# Fitting a minibinder to a Lachnospiraceae RloB family protein

This site on a Lachnospiraceae RloB family protein poses two chemical problems at once. An exposed β-strand offers backbone hydrogen bonds, while nearby helices present aromatic and aliphatic side chains bordered by charged ones. The starting 68-residue minibinder lays its second strand along the target's strand and its second helix against the helical surface.

Target sequence: MKHAKSLISQADYYPKDGAQLWCVFDCDDNKDSELQAAISYSEKHGYKIAYSNPAFEYWYLLHFEKRNGYLKDSATVIDILKNKGYLENYGKSVDVFEELQEHQPEAIQYAKERVERLTRDQVAVICRDSNPVTTVYELVEFLNSKRT

Starting binder: QKRKKKFKIKIPDTDDEEELENILDEAEKEAEESEDDDDEKSVVLYLISLLRSARKGLGNLYIEPFFN

Folding the sequences together gives this model.
Amino acid sequence: MKHAKSLISQADYYPKDGAQLWCVFDCDDNKDSELQAAISYSEKHGYKIAYSNPAFEYWYLLHFEKRNGYLKDSATVIDILKNKGYLENYGKSVDVFEELQEHQPEAIQYAKERVERLTRDQVAVICRDSNPVTTVYELVEFLNSKRT
Amino acid sequence: QKRKKKFKIKIPDTDDEEELENILDEAEKEAEESEDDDDEKSVVLYLISLLRSARKGLGNLYIEPFFN
Repeated sequence: MKHAKSLISQADYYPKDGAQLWCVFDCDDNKDSELQAAISYSEKHGYKIAYSNPAFEYWYLLHFEKRNGYLKDSATVIDILKNKGYLENYGKSVDVFEELQEHQPEAIQYAKERVERLTRDQVAVICRDSNPVTTVYELVEFLNSKRT
Repeated sequence: QKRKKKFKIKIPDTDDEEELENILDEAEKEAEESEDDDDEKSVVLYLISLLRSARKGLGNLYIEPFFN
């Protein structure tokens, strides 16, 4: 997630009965105070958060390898994806979904294991120090549960 | 730093699959027409594909892929 940003406060969102809002964002250059503000806002309004540190592309990487070591930024993760040939269509088209789907169970497992490790070590998930982490698997599992 | 367009996907609580597909088609067009770089577009389009794969039953679901 290089420079995409959204403004939660601009939306003035209040989830109605049955509505679910998911806010997807990265650690990127956000300060811990900004990350904490997002958590507080989501708790007040009942929003869900899908967070990635350093960036969303870490979720892509977990489809191809288990990775618990530090990852500096989005560009570093993208370089790994390209140099190891994990995503052959990255940058050619926007259809990475199909390449990822066959590996999704592994990505979910690796992401969960990392979150569980941070939790056991009493490290907050949504902060700068949690690198690397992603909770995108929670959104994915939620959406998968809606398939009938 | 440049202000980013807020991206939202609002899915009505309906069983009408054509309505849902139209909403997702418009979100996809909006994402592809944006001035965002390819990495940002990839994330948004991936999320739209996730939503398509979920089919009906989403209810009133909003996804904001980014915020500041």

All structures and binding outcomes here are computed, and none is a laboratory measurement. Each trial modifies the current lead, the best design up to that point.

## Trial 1: Ser53Leu

For Ser53Leu, predicted binding improves over the starting design. On the binder's second helix, Ser53 forms a backbone hydrogen bond to target Arg147, whereas leucine rests against both Arg147 and Phe97. An aromatic ring and the aliphatic stem of arginine are reasonable partners for leucine, but the whole binder also moves, so the gain may not be local. This design becomes the current lead.

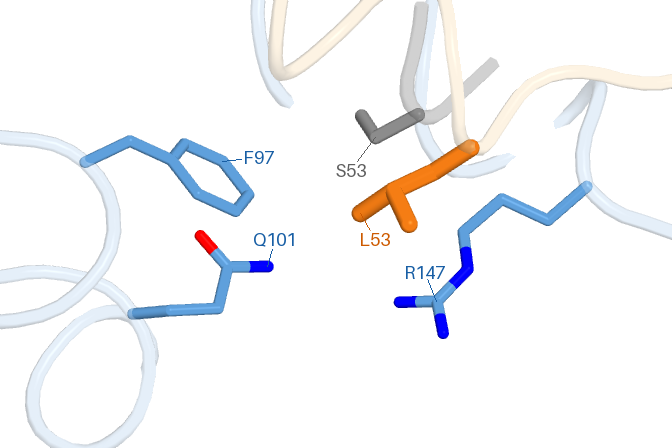
Ser53Leu near target Phe97, Gln101 and Arg147, with the old side chain gray, the new one orange and target residues blue. The close-ups each come from a single predicted structure, whose polar contacts are dashed; the text counts only contacts that most of the models share.

## Trial 2: Lys10Asp, Leu51Ala, Arg55Lys and Ile63Val

Modeling suggests that, with Lys10Asp, Leu51Ala, Arg55Lys and Ile63Val, the binder loses much of its affinity. Alanine at helix position 51 no longer reaches target Leu143, loop residue 55 lets go of target Lys146 and Arg147, and position 10 loses a faint contact with target Tyr14. On the second strand, residue 63 trades target Trp22 for Val24. Shrinking two hydrophobic side chains may loosen the fit, though no change is isolated. None is kept.

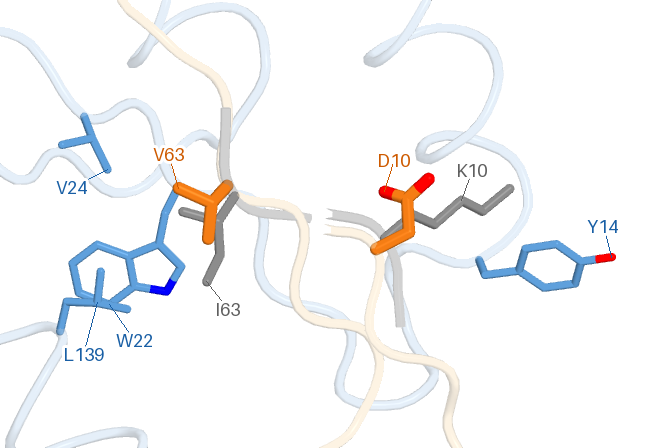
Ile63Val and Lys10Asp with target Tyr14, Trp22, Val24 and Leu139.

## Trial 3: Lys8Leu, Arg55Lys and Glu64Gln

With the current lead as the baseline, Lys8Leu, Arg55Lys and Glu64Gln raise predicted affinity. Leu8, on the binder's first strand, finds target Tyr13 where lysine had no lasting partner. Gln64 preserves the backbone bonds to target Trp22 and Val24 while exchanging target Tyr47 for Leu21. Lys55 retains arginine's contacts, so that change need not be disruptive. Added nonpolar contact may explain the gain, and all three changes carry forward.

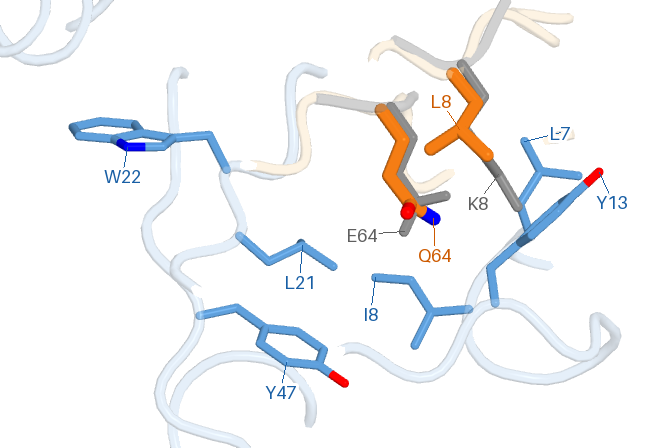
Glu64Gln and Lys8Leu among target Leu7, Ile8, Tyr13, Leu21, Trp22 and Tyr47.

## Trial 4: Arg3Lys

For Arg3Lys, predicted binding is essentially unchanged. Arg3, in the binder's N-terminal loop, only grazes target Asp28, and lysine finds no regular partner. The charge is conserved and there is little contact to lose. The current lead stands.

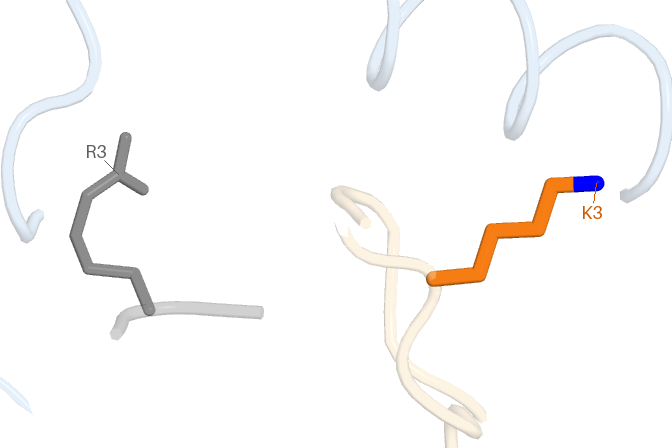
Arg3Lys, with the old binder overlaid on the new pose and no target residue near enough to draw.

## Trial 5: Asp38Gly, Val43Leu, Ile63Glu and Phe66Leu

On making Asp38Gly, Val43Leu, Ile63Glu and Phe66Leu, the binder is modeled to lose a great deal of affinity, and it docks differently. In the helix, Gly38 gives up target Val94, while Leu43 still meets target Phe56. In the strand, Glu63 loses isoleucine's contacts with target Trp22 and Leu139. Phe66 nestles among target residues including Ile8, Cys23 and Phe25, whereas leucine only brushes Cys23 and Tyr41. A charge facing nonpolar surface and a missing aromatic ring are both plausible causes. The set is dropped.

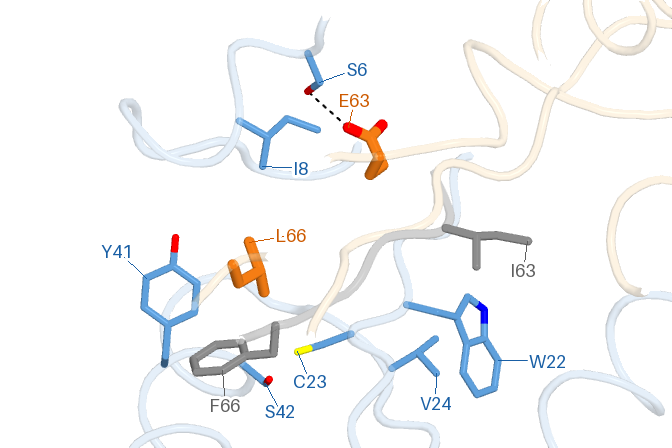
Phe66Leu and Ile63Glu with target Ile8, Trp22, Cys23, Val24 and Tyr41.

## Trial 6: Pro65Leu

Against the current lead, Pro65Leu increases predicted affinity. This residue in the binder's second strand switches from target Leu7 to Val24. Proline lacks a backbone NH and fits poorly in a regular strand, so removing it may matter as much as the new contact. Salt bridges also appear from binder Lys4 to target Asp29 and from binder Lys6 to target Asp12. Leu65 joins the current lead.

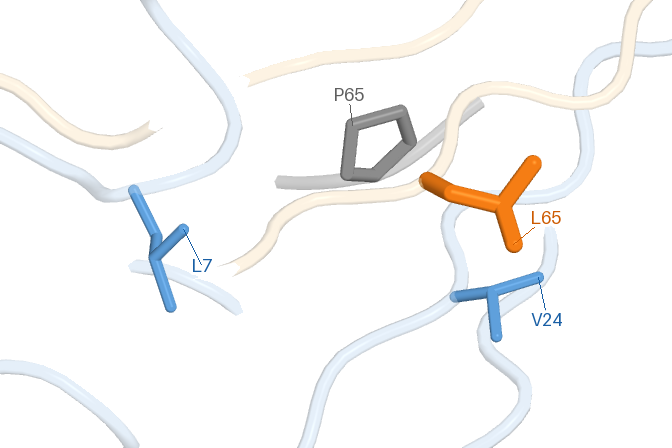
Pro65Leu beside target Leu7 and Val24.

## Trial 7: Asp38Asn, Val43Ile and Leu65Phe

For Asp38Asn, Val43Ile and Leu65Phe, predicted binding stays about level. Each binder position keeps its target partner: 38 with Val94, 43 with Phe56 and 65 with Val24. Neutralizing one side chain and enlarging two others appears to add little, and the current lead remains.

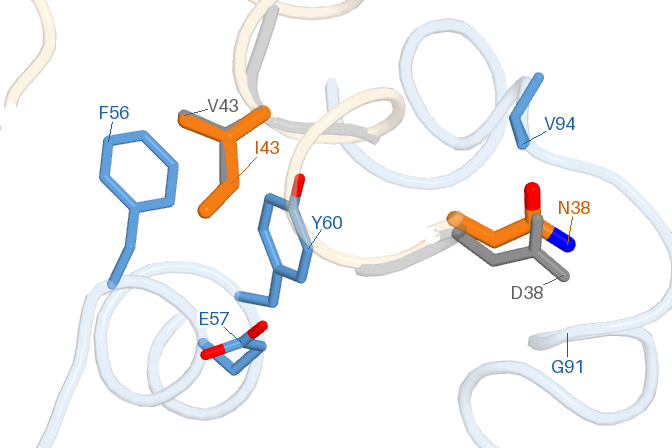
Val43Ile and Asp38Asn near target Phe56, Glu57, Tyr60 and Val94.

## Trial 8: Leu50Glu, Leu53Val, Leu61Gln and Ile63Val

Modeling indicates that Leu50Glu, Leu53Val, Leu61Gln and Ile63Val cost the binder substantial affinity. Glu50 gains a hydrogen bond to target Gln104 and a salt bridge to Arg147, but abandons Leu143. Gln61 only skims target Gln20 and Phe142, which leucine contacts firmly. Val53 keeps leucine's partners, residue 63 makes slight contacts before and after, and the binder shifts. The new polar bonds may not repay the cost of stripping water from polar groups and losing hydrophobic contact. These changes are discarded.

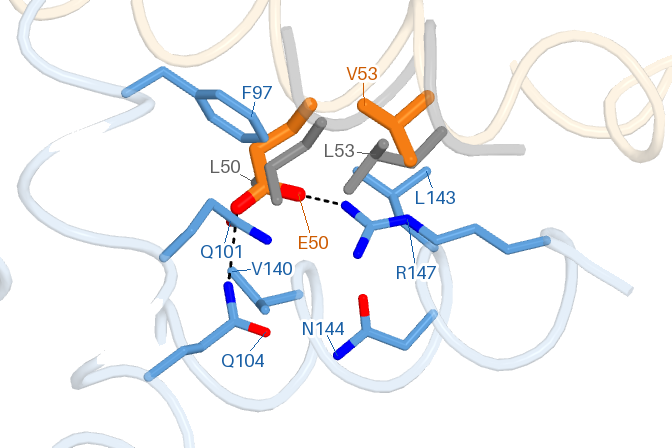
Leu50Glu and Leu53Val with target Phe97, Gln104, Leu143 and Arg147.

## Trial 9: Asn60Leu

Relative to the current lead, Asn60Leu holds predicted affinity at baseline. Just ahead of the binder's second strand, either residue touches target Ala19 and bonds to the Gln20 backbone. The position seems to work mainly through its main chain. Asn60 stays.

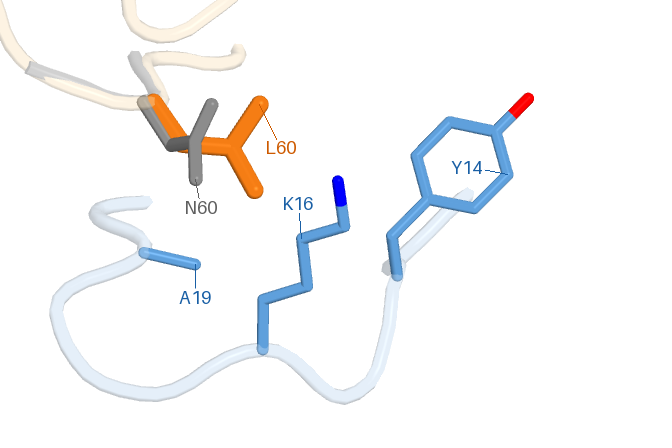
Asn60Leu near target Tyr14, Lys16 and Ala19.

## Trial 10: Leu65Phe

For Leu65Phe alone, predicted binding is about the same. The ring sits against target Val24 just as leucine does, suggesting that either hydrophobic side chain serves this strand position. Leu65 is retained.

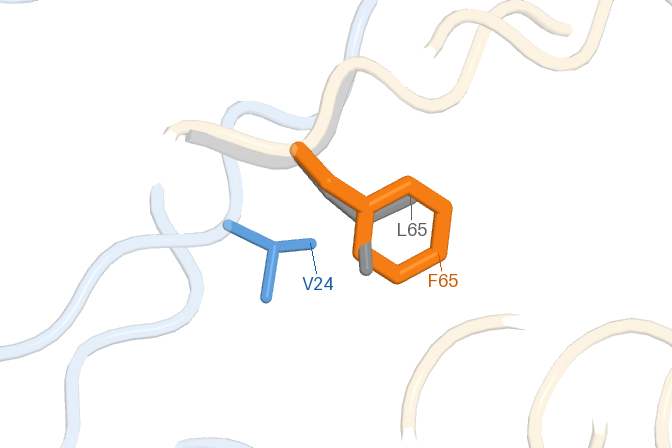
Leu65Phe beside target Val24.

## Trial 11: Val43Ile

With Val43Ile alone, modeling suggests that the binder retains its affinity. Both β-branched side chains reach target Phe56 from the binder's helix, and the extra carbon finds no new partner. The current lead keeps valine.

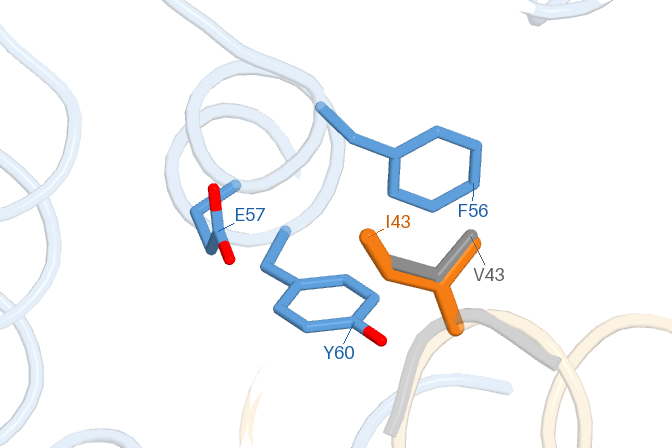
Val43Ile near target Phe56, Glu57 and Tyr60.

## Trial 12: Leu53Ser

Taking the current lead as the baseline, Leu53Ser leaves predicted affinity roughly where it is. Serine gives up leucine's side-chain contacts with target Phe97 and Arg147 and restores the backbone bond to Arg147. This reverses the first trial without an evident penalty, so leucine's advantage may depend on the rest of the sequence; the contacts do not show why. Leu53 remains.

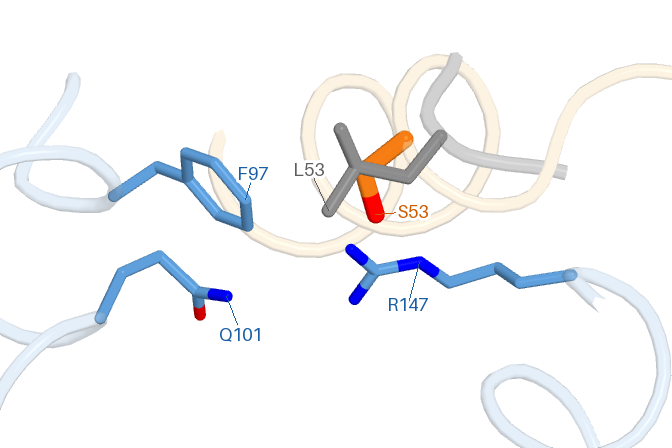
Leu53Ser with target Phe97, Gln101 and Arg147.

## Trial 13: Leu51Met, Leu53Ser and Leu65Phe

For Leu51Met, Leu53Ser and Leu65Phe, predicted binding weakens. Met51 still touches target Leu143 and Phe65 still touches Val24, while residue 53 keeps Phe97 but loses Arg147. Binder Phe66 also parts from target Phe25. The changes at 53 and 65 are each neutral alone, which points to the more flexible methionine or to the combination. The current lead is kept.

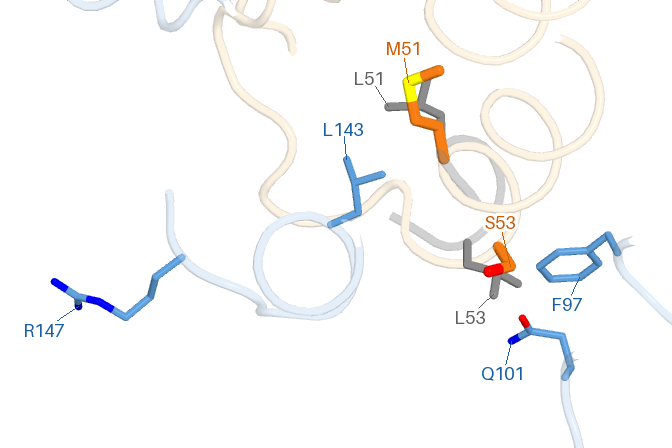
Leu53Ser and Leu51Met with target Phe97, Gln101, Leu143 and Arg147.

## Trial 14: Asp39Glu, Leu47Phe, Gly57Pro and Leu58Phe

Modeling suggests that, given Asp39Glu, Leu47Phe, Gly57Pro and Leu58Phe, the binder gains affinity. In its helix, Leu47 scarcely reaches target Phe56 and Leu139, but phenylalanine engages both and adds Leu143. Glu39 lies against target Tyr90, losing aspartate's hydrogen bond there and its Ile78 contact, but also its close approach to the like-charged Glu57.

In the binder's loop, Phe58 adds target Leu143 to the Lys146 contact. Pro57 loses glycine's backbone bond to target Lys146, though binder Lys56 gains one. Fuller hydrophobic coverage and less repulsion could both contribute, and the four changes enter the current lead together.

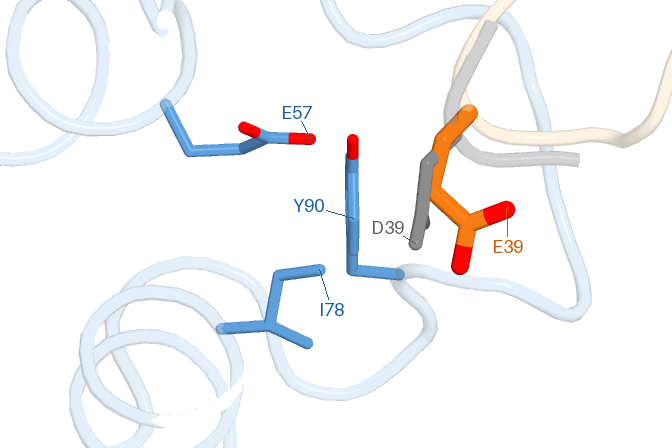
Asp39Glu near target Glu57, Ile78 and Tyr90.

## Trial 15: Ile63Gln

Compared with the current lead, Ile63Gln sharply lowers predicted affinity. Isoleucine reaches from the binder's second strand to target Leu139, while glutamine makes no sustained contact and the binder adopts another pose. This change is isolated, so position 63 matters, probably because a hydrophobic, strand-favoring side chain helps seat the strand. That also fits the earlier loss with glutamate. Both valine-containing sets fare badly too, hinting that size counts, although they carry other changes. Ile63 is kept.

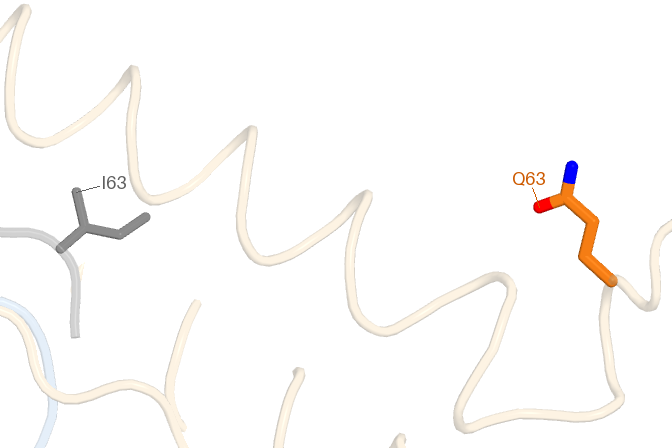
Ile63Gln, with the old binder overlaid on the new pose and no target residue close enough to show.

## Trial 16: Ser49Phe, Lys56Gln, Asn60Leu and Leu61Glu

For Ser49Phe, Lys56Gln, Asn60Leu and Leu61Glu, predicted binding falls steeply. In the helix, Phe49 extends beyond target Phe97 to Glu98 and Gln101, while binder Leu50 loses Phe97. In the loop, Gln56 loses the backbone bond to target Lys146. Glu61 leaves target Phe142 and takes over Asn60's contacts with Ala19 and Gln20, as Leu60 moves onto Phe142. The binder shifts, and its strand may be slipping to keep a leucine, rather than a charge, against that ring. No change is isolated here, and the set is dropped.

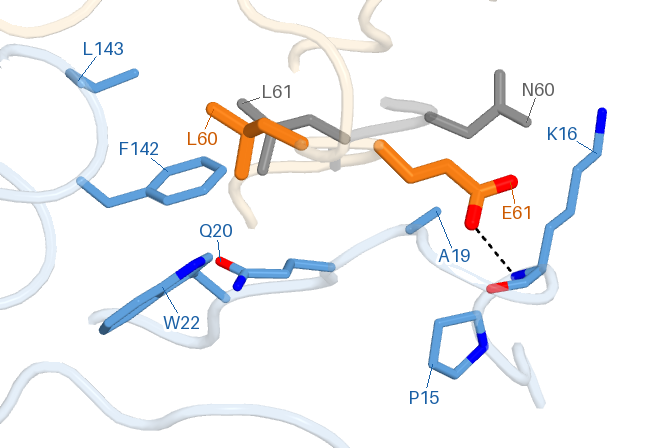
Leu61Glu and Asn60Leu with target Lys16, Ala19, Gln20 and Phe142.

## The final design

The best design overall comes from trial 14. It carries Lys8Leu, Asp39Glu, Leu47Phe, Ser53Leu, Arg55Lys, Gly57Pro, Leu58Phe, Glu64Gln and Pro65Leu. It is predicted to bind far better than the starting design, with a confidently modeled interface.

Final binder: QKRKKKFLIKIPDTDDEEELENILDEAEKEAEESEDDDEEKSVVLYFISLLRLAKKPFGNLYIQLFFN

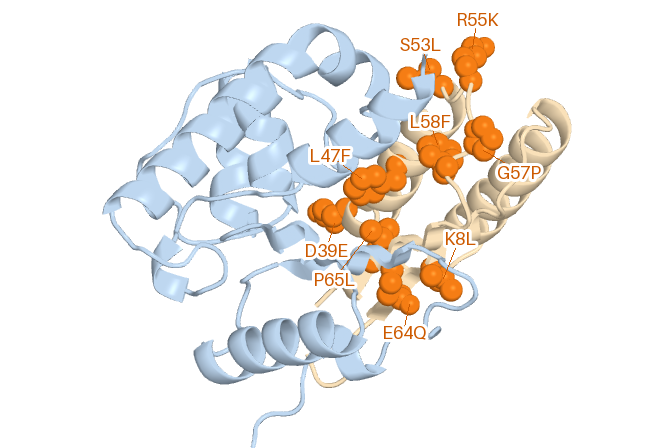
The final complex, with the target pale blue, the binder pale orange and side chains that differ from the start as orange spheres.

## What this target wants from a binder

The predictions favor a binder strand paired with target Gln20, Trp22 and Val24 through the backbones of binder residues 60, 62, 64 and 66, and supported by hydrophobic side chains. Ile63 against target Leu139 has the clearest evidence. Position 65 does better with leucine than proline and also accepts phenylalanine. Leu61 against target Phe142 and Phe66 against Ile8, Cys23 and Phe25 look worth keeping, though they are changed only in groups.

On the helical surface, the predictions favor aromatic and aliphatic coverage. Binder Tyr46, never varied, lies among target Phe56, Trp59, Phe97 and Leu100 and hydrogen-bonds to Trp59. Binder Phe47, Leu50 and Phe58 converge on target Leu143, while the loop backbone at 55 and 56 holds target Lys146. Binder positions 3, 43, 53 and 60 tolerate the single swaps tried, although leucine at 53 helps the starting sequence.

The predictions argue against a polar residue at binder position 63 and, less directly, against polar or charged residues at 50 and 61 or smaller side chains at 51, 63 and 66. In these models, new hydrogen bonds and salt bridges do not rescue designs that give up this hydrophobic contact.